# Editing a minibinder against ribosomal silencing factor RsfS

RsfS is a bacterial protein that binds the large ribosomal subunit and keeps it from joining the small one. The site considered here spans the face of a β-sheet, the helices beside it and nearby loops, and mixes hydrophobic side chains with acidic ones.

Target sequence: MTDTQFASLVNQHPAHQQLTTCLDIVQDALDDLKAKNITVLDVADMTEVMERIVIAEGTSTRHLKAVADHVAMKAKQAGFNPIGVEGQGTSDWTLIDLGAVVVHVMMPQARTFYDLEGLWQGESQRERIEKTS

Starting binder, a helical protein of 92 residues: SRRRREIDRLVRELRDDVGEPPFLRLLPRLVGRLLREYFDTDDPDERDRILNELAIIFYLVKEMFPDFDRFVEIFRRFDEEIYRRVMEILYR

This is the structural model for those sequences.
């Protein structure tokens, strides 16, 4: 079996196809309601508890809620039942846990303040390691 | 089972402790999922992998939660041996 044949088999493995399908559904749902600044982070090299983090912005608290509700509904309809939802009842950040994919819908101010992208960057982990050695 | 109910109680206590940011509220649920796997396996290599993942979760809590000491104290009371092993990995 060549490396190309192996990669093709891995890409068609049900878990990998489920990830790709889930991401497509999430991104389509975000686009349906015109969520802003959609970013996908690959975190599979850092942890086994999730593989992708999707971050998007709502333009108002009402829009954020509609986007988050729509993502959860479309994922559920496609067979990706949310494991959990956090932040319903707050107005600036909702998290939808789909297992391998975790979706963050945030107001721009919350996104900047919490800097989730900086948290997951290898630079931050490298700095932590250097501090403790 | 009794162990699973103890994990559910730990998860509720940790979630009550971390407060409002949704990512911080997710992290105790990930701890609970990892602990269920830990107690469901006898394979020491799998247990070591799960301890490493718990250490990553503790790191994320430490970076985002001002009262990390209270978080880990709640966990220590749940299981001091797992606590010690996770903290050794975190501060290695």
């Amino acid at each position: 079996m060549t490396d190309t044949q192996f990669a093709s088999l891995v890409n068609q493995h049900p878990a990998h196809q489920q990830l790709t399908t889930c991401l497509d559904i999430v991104q389509d749902a975000l686009d349906d309601l015109k969520a802003k600044n959609i970013t996908v982070l690959d975190v599979a090299d850092m942890t086994e508890v999730m593989e992708r983090i999707v971050i998007a912005e709502g333009t108002s608290t009402r829009h954020l809620k509609a986007v988050a509700d729509h993502v959860a509904m479309k994922a559920k309809q496609a067979g990706f039942n949310p494991i959990g939802v956090e932040g319903q009842g707050t107005s600036d950040w909702t998290l939808i846990d789909l297992g391998a994919v975790v979706v963050h819908v945030m107001m721009p101010q919350a996104r900047t303040f919490y800097d989730l992208e900086g948290l997951w960057q290898g630079e931050s982990q490298r700095e932590r390691i250097e501090k403790t050695s | 089972s009794r162990r699973r109910r103890e994990i559910d109680r730990l998860v509720r206590e940790l979630r009550d402790d971390v407060g409002e940011p949704p990512f911080l509220r997710l992290l105790p649920r990930l701890v609970g999922r990892l602990l269920r796997e830990y107690f469901d396996t006898d394979d020491p290599d799998e247990r070591d992998r799960i301890l490493n993942e718990l250490a990553i979760i503790f790191y994320l809590v430490k970076e985002m939660f001002p009262d990390f000491d209270r978080f880990v104290e709640i966990f220590r009371r749940f299981d001091e041996e797992i606590y010690r092993r996770v903290m050794e990995i975190l501060y290695r």

All structures and outcomes described here came from computation, and no affinity was measured.

In the starting model, binder F23 in helix 2 lay among target W93, L95, H104, L116, L119 and W120, with binder P22 and L26 resting on the sheet alongside. Binder R15, R25, R29 and R33 formed salt bridges to target E86, D97 or both. Helix 3 ran from the target's T47–E48 loop to L116, L119 and W120. Each design was made from, and compared with, the best sequence so far, called the parent sequence. All edits refer to binder residues.

## Design 1: R4D/P21I

This pair was predicted to be advantageous and became the parent sequence. Position 4, in helix 1, made no lasting target contact as either residue. In the loop before helix 2, P21 had touched target Y114, whereas isoleucine reached both Y114 and W93, although binder F23 lost contact with target L95 and L119. A branched hydrocarbon should suit these aromatic rings, but neither edit was tested alone, so the gain belongs to the pair.

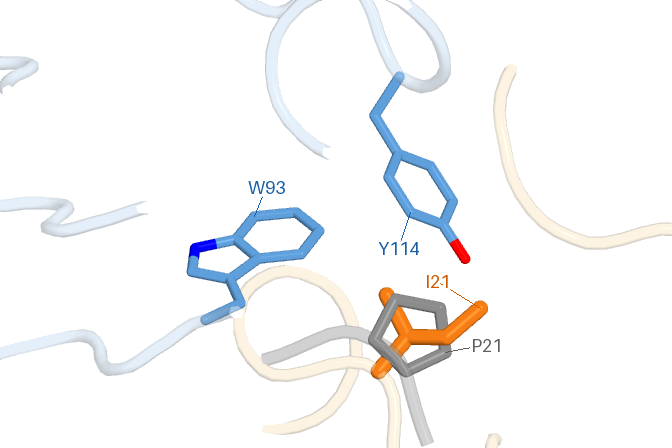
P21I beside target W93 and Y114, with the old side chain in gray, the new one in orange and target residues in blue. Here and below, any dashes link polar atoms that lie close in one sampled model; a bond that most other predictions lack is treated as absent in the text.

## Design 2: D17L

D17L was predicted to be advantageous and was carried forward. Neither aspartate nor leucine at this helix 1 position engaged the target consistently, so the contacts did not explain the gain. Leucine favors helices more than aspartate does and may have steadied the binder itself.

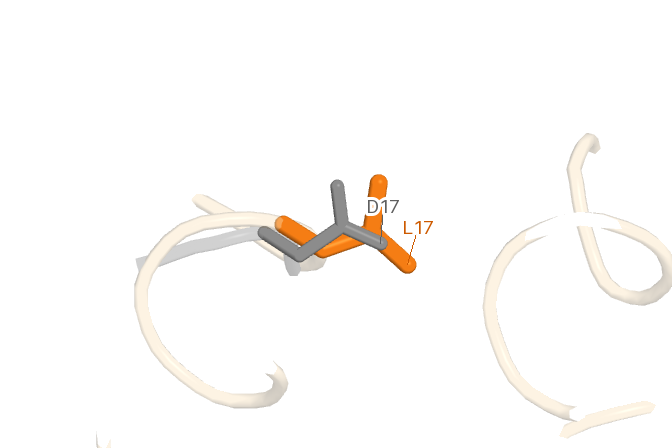
D17L, with no target residue near enough to be drawn.

## Design 3: R25V

The prediction for R25V was severely damaging. From helix 2, arginine had both lain against target E86 and formed a salt bridge with it. Valine still touched E86 but had no charge to pair with the carboxylate, which suggests that the ionic interaction was the valuable part.

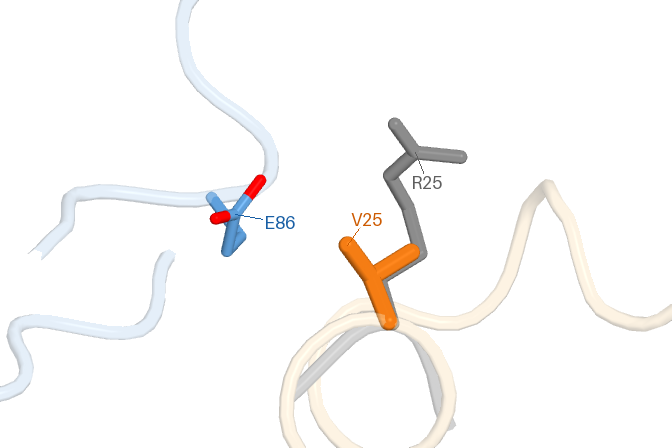
R25V next to target E86.

## Design 4: E53N

E53N was predicted to be highly damaging. In helix 3, E53 had hydrogen-bonded to target T47 and the backbone of E48 while lying snugly along both residues. The shorter asparagine kept the hydrogen bonds but lost that fit, and binder M64 parted from target L116. Removing the negative charge close to E48 apparently could not make up for the shorter reach.

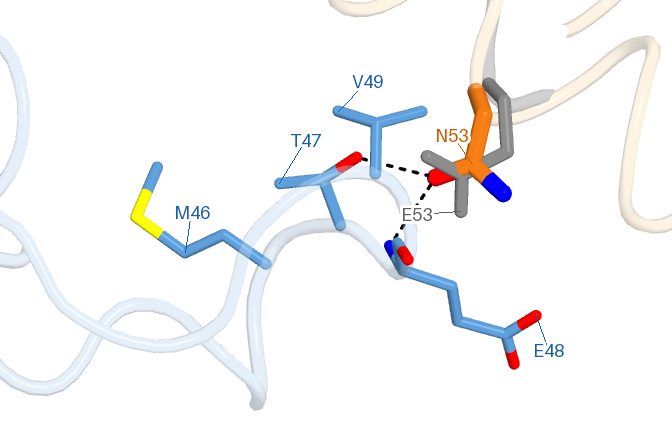
E53N beside target M46, T47, E48 and V49.

## Design 5: R47H

R47H was predicted to be tolerated, with no clear gain, and the parent sequence stayed. This helix 3 position had no regular target contact before or after, so the arginine's charge was probably not serving the interface.

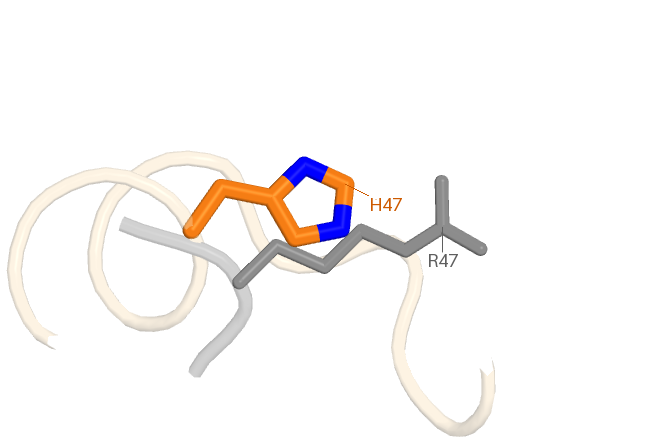
R47H, with no target residue in drawing range.

## Design 6: D40A

Replacing D40 with alanine was predicted to be neutral, and the edit was not kept. It removed a charge from helix 2 at a position where neither side chain held on to the target.

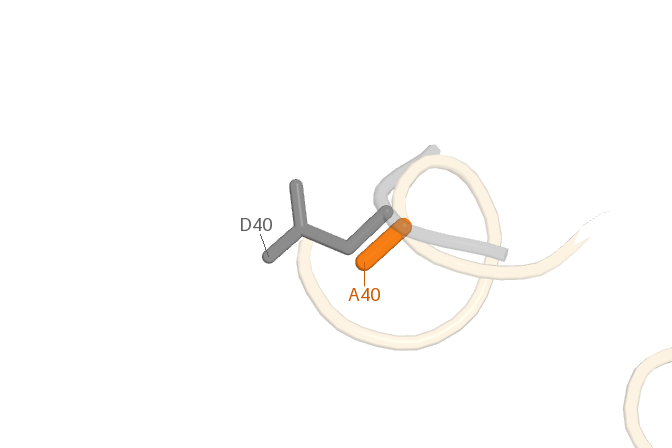
D40A, with no target residue close enough to show.

## Design 7: V72A

The prediction was essentially unchanged by V72A, which was also left behind. Both valine and the smaller alanine at this helix 4 position lay outside the interface.

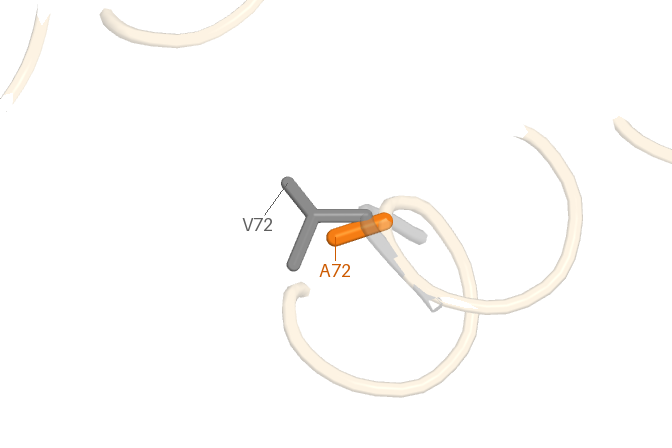
V72A, with no target residue nearby to draw.

## Design 8: E53K

E53K was predicted to be severely damaging. A positive charge near target E48 might seem attractive, yet the binder could no longer be placed reliably on the target, so the lysine's contacts could not be read. Unlike glutamate, lysine cannot accept hydrogen bonds through its side chain, which may have made it a poor partner for the T47–E48 loop.

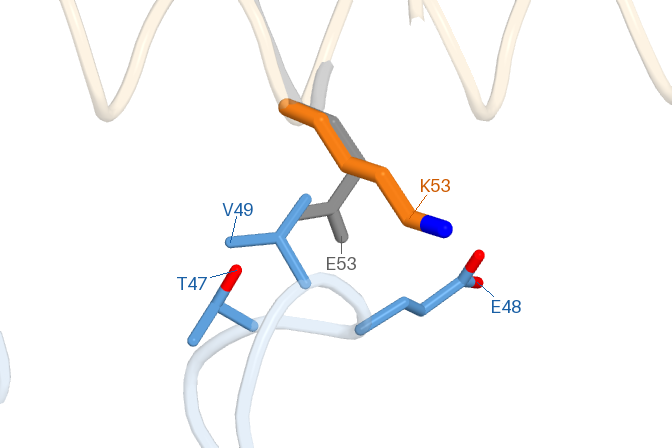
E53K laid onto the earlier design's pose, beside target T47, E48 and V49.

## Design 9: P28V

P28V was predicted to be advantageous and joined the parent sequence. Neither residue made a persistent target contact, but the interface changed elsewhere: binder M64 moved from target L116 and L119 to W93, and binder R92 reached target T132. Proline lacks the backbone NH needed for helical hydrogen bonding, so removing it from within helix 2 may have improved how that helix sat.

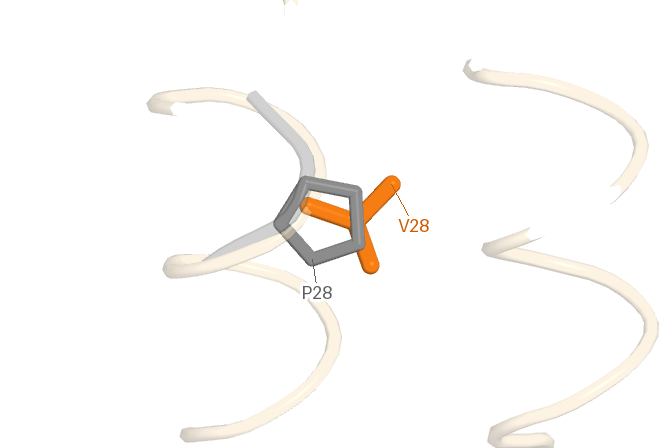
P28V, with no target residue close enough to appear.

## Design 10: L30F/M64Q

Together these edits were predicted to be tolerated but no better, and they were not retained. In helix 2, phenylalanine kept the leucine's contact with target V49 and added M50. In helix 3, glutamine traded the methionine's packing against target W93 and Y114 for a hydrogen bond to the Y114 backbone and contact with L119. Binder F23 lost contact with target L95. Each edit may have been neutral, or their effects may have cancelled.

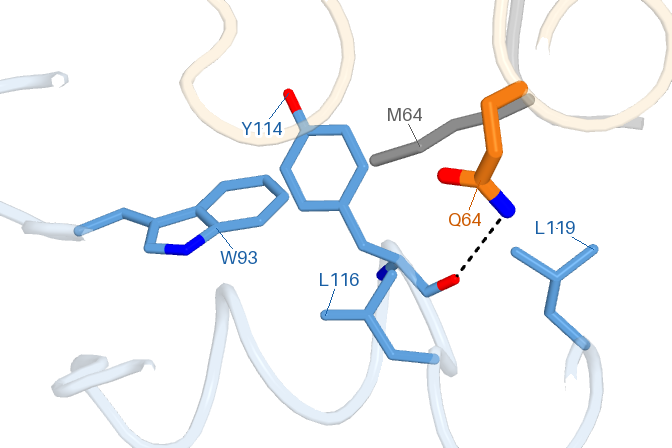
M64Q among target W93, Y114, L116 and L119.

## Design 11: P22V

The models predicted P22V to be strongly damaging. At the start of helix 2, valine touched the same target residues as proline had: E86, G87, W93 and L95. However, binder I21 and M64 lost target W93, with M64 returning to L116 and L119, and binder F23 lost target L95. Proline's rigid ring probably helped to position the surrounding side chains.

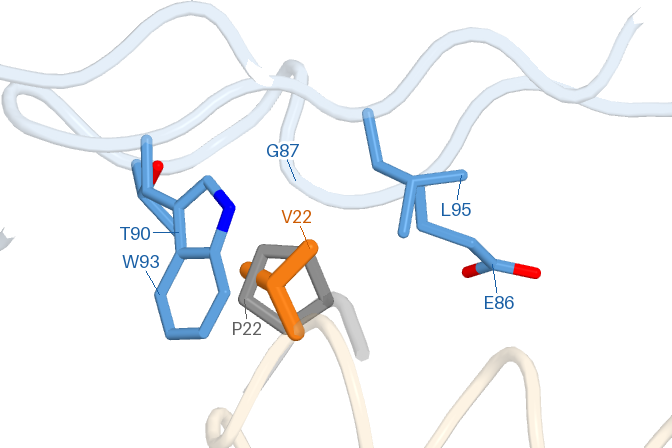
P22V against target E86, G87, T90, W93 and L95.

## Design 12: E53L/I56T

This helix 3 pair was predicted to be very damaging. Leucine touched target E48 and V49 but could not make the glutamate's hydrogen bonds. Threonine only grazed target M46 and T47, where isoleucine had rested against T47 and I129. The binder shifted, its L34 and R49 leaving target V49 and E48, and its Y59 moving from target Q125 to E123. Both edits plausibly loosened the hold on the loop, though this design could not separate them.

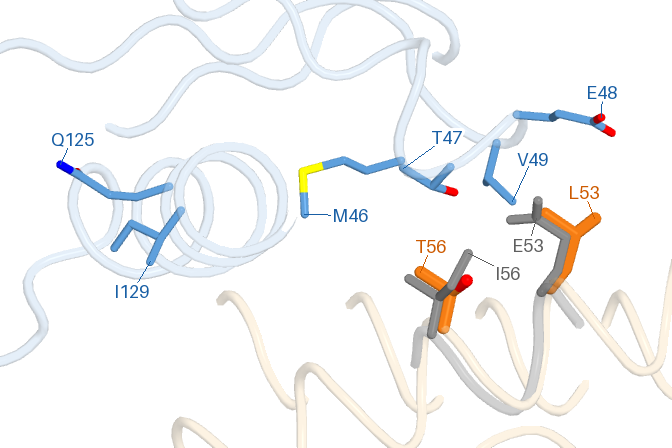
E53L/I56T near target M46, T47, E48, V49, Q125 and I129.

## Design 13: L30I

L30I was predicted to be tolerated and did not displace the parent sequence. Isoleucine met target V49 as leucine had, suggesting that this hydrophobic contact did not depend on where the side chain branched.

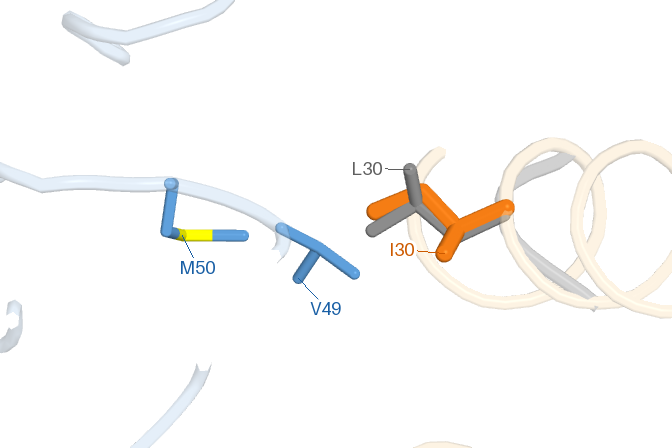
L30I beside target V49 and M50.

## Design 14: P22L

Leucine at position 22 was predicted to be heavily damaging. It kept all of the proline's target partners and added T94, but binder F23 again lost target L95, and M64 again moved from target W93 to L116 and L119. As with valine, hydrophobic contact seemed unable to substitute for proline's compact, constrained shape.

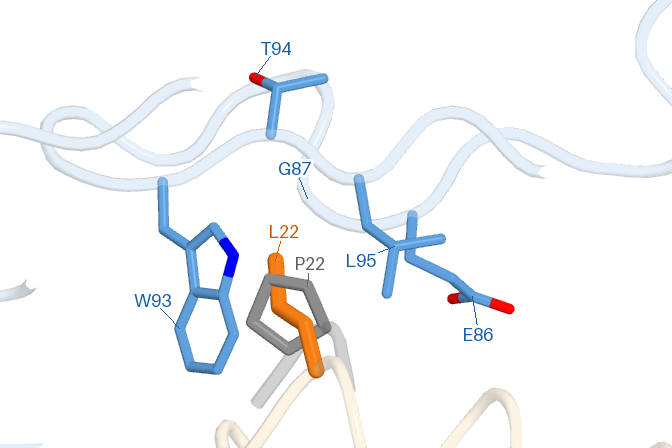
P22L against target E86, G87, W93, T94 and L95.

## Design 15: L26M/E53Q

L26M/E53Q was predicted to be damaging, though less so than the earlier designs that altered position 53. In helix 2, methionine kept the leucine's contacts with target L95, D97 and V102 and added M50. Glutamine preserved both the hydrogen bonds and the close fit of E53 while removing its charge, and binder M64 gained target L119. The contacts offered no clear reason for the decline, which could have come from either edit.

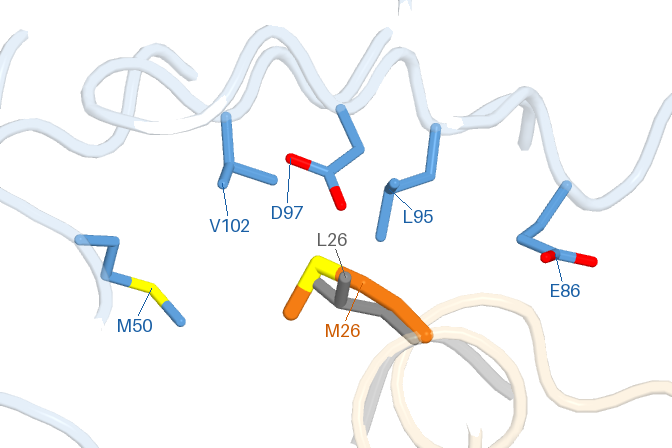
L26M among target M50, E86, L95, D97 and V102.

## Design 16: E53L

On its own, E53L was predicted to be severely damaging. Leucine touched only target T47 and made no hydrogen bonds, while binder L34, I56 and R92 lost target V49, T47 and T132, respectively. This edit therefore sufficed for a large predicted loss without I56T, consistent with a need for a polar tip at this loop.

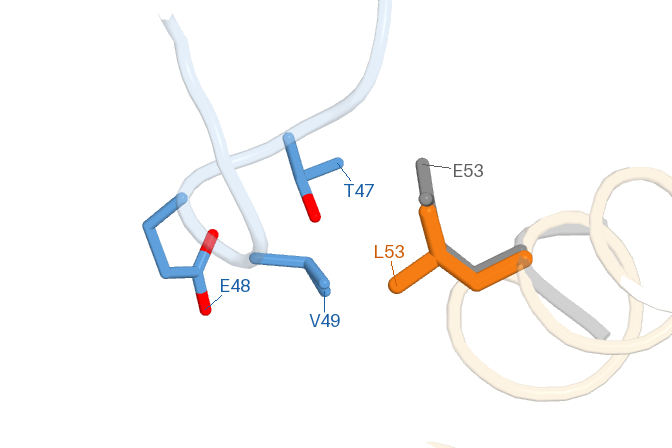
E53L beside target T47, E48 and V49.

## Design 17: P22K

P22K was predicted to be profoundly damaging, and the model gave no dependable binding arrangement. The nearby target E86 evidently did not rescue a long, flexible, charged side chain in place of the ring that had lain against target G87 and W93.

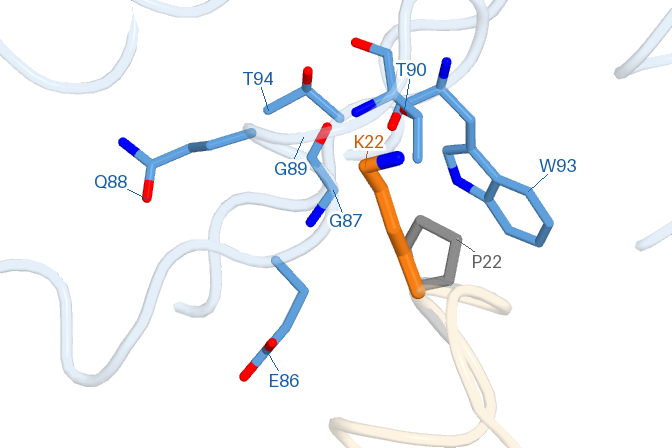
P22K superimposed on the earlier design's pose, near target E86, G87, Q88, G89, T90, W93 and T94.

## Design 18: L30D

A damaging effect was predicted for L30D. Aspartate scarcely reached target V49, and binder L34 lost that contact too. Binder F23 exchanged target L116 for M50, M64 gained target L119, and R92 lost target T132. Since isoleucine had been tolerated here, as had phenylalanine alongside M64Q, a short, charged side chain was probably a poor cover for this hydrophobic patch.

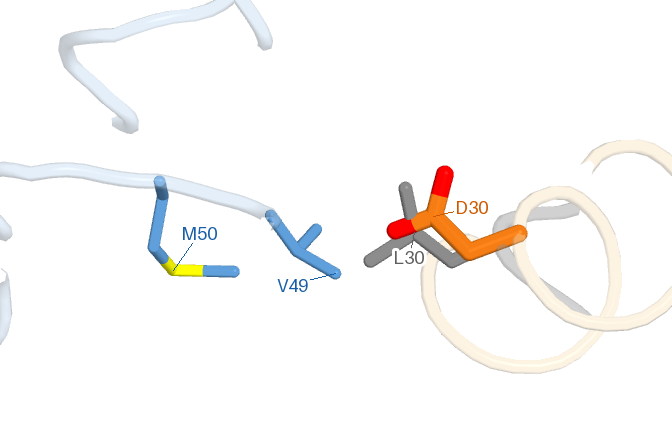
L30D next to target V49 and M50.

## Design 19: I89T/Y91W

These helix 5 edits were predicted to be tolerated, without benefit, and were not adopted. I89 had only brushed target I129 and T132, and threonine just as lightly met E130. Neither aromatic residue at position 91 engaged the target steadily. Binder Y59 moved from target Q125 to R126 and R92 lost target T132, suggesting that these peripheral contacts mattered little.

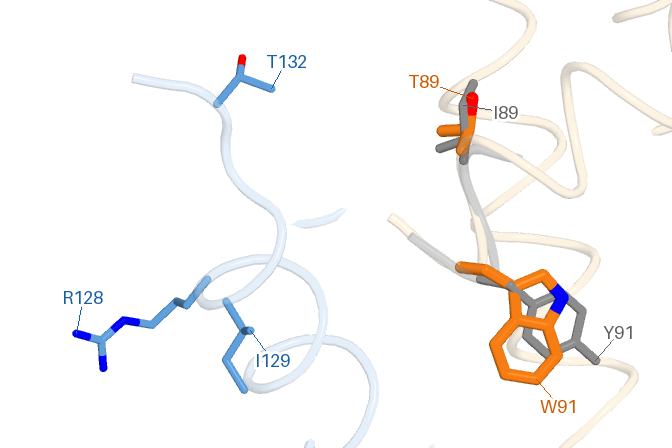
I89T/Y91W near target R128, I129 and T132.

## The final design

Design 9 was the best overall, carrying R4D/D17L/P21I/P28V. It was predicted to be far better than the starting binder, and its interface was modelled with confidence.

Final sequence: SRRDREIDRLVRELRDLVGEIPFLRLLVRLVGRLLREYFDTDDPDERDRILNELAIIFYLVKEMFPDFDRFVEIFRRFDEEIYRRVMEILYR

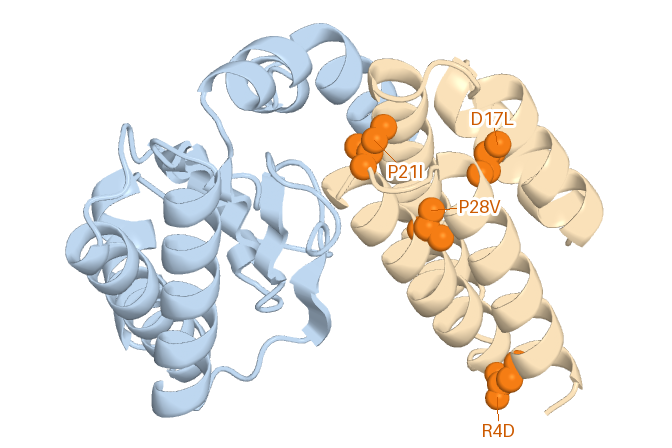
The final complex, with the target in pale blue, the binder in pale orange and side chains that differ from the start as orange spheres.

## What the predictions favor against RsfS

The predictions favored a hydrophobic center with precisely placed polar groups beside it. Binder F23 filled the patch around target W93, L95, L116, L119 and W120, supported by binder I21, L26, L60 and M64. F23 and L60 were never edited, and the others only in pairs, so their individual roles rest on the models.

The strongest preferences were for proline at binder position 22, against target G87 and W93; arginine at 25, paired with target E86; and glutamate at 53, long enough to lie along target T47 and E48 while hydrogen-bonding to them. Binder R29 also bridged to target E86 and D97 but was untested. Position 30 accepted several hydrophobic shapes over target V49. Outside the interface, leucine at 17 and valine at 28 were favored, possibly for their effects on the helices.

The predictions argued against replacing P22, losing the salt bridge at 25, placing aspartate at 30, or making position 53 shorter, nonpolar or positive. Added contacts, or an apparently better charge match, did not by themselves bring a predicted gain.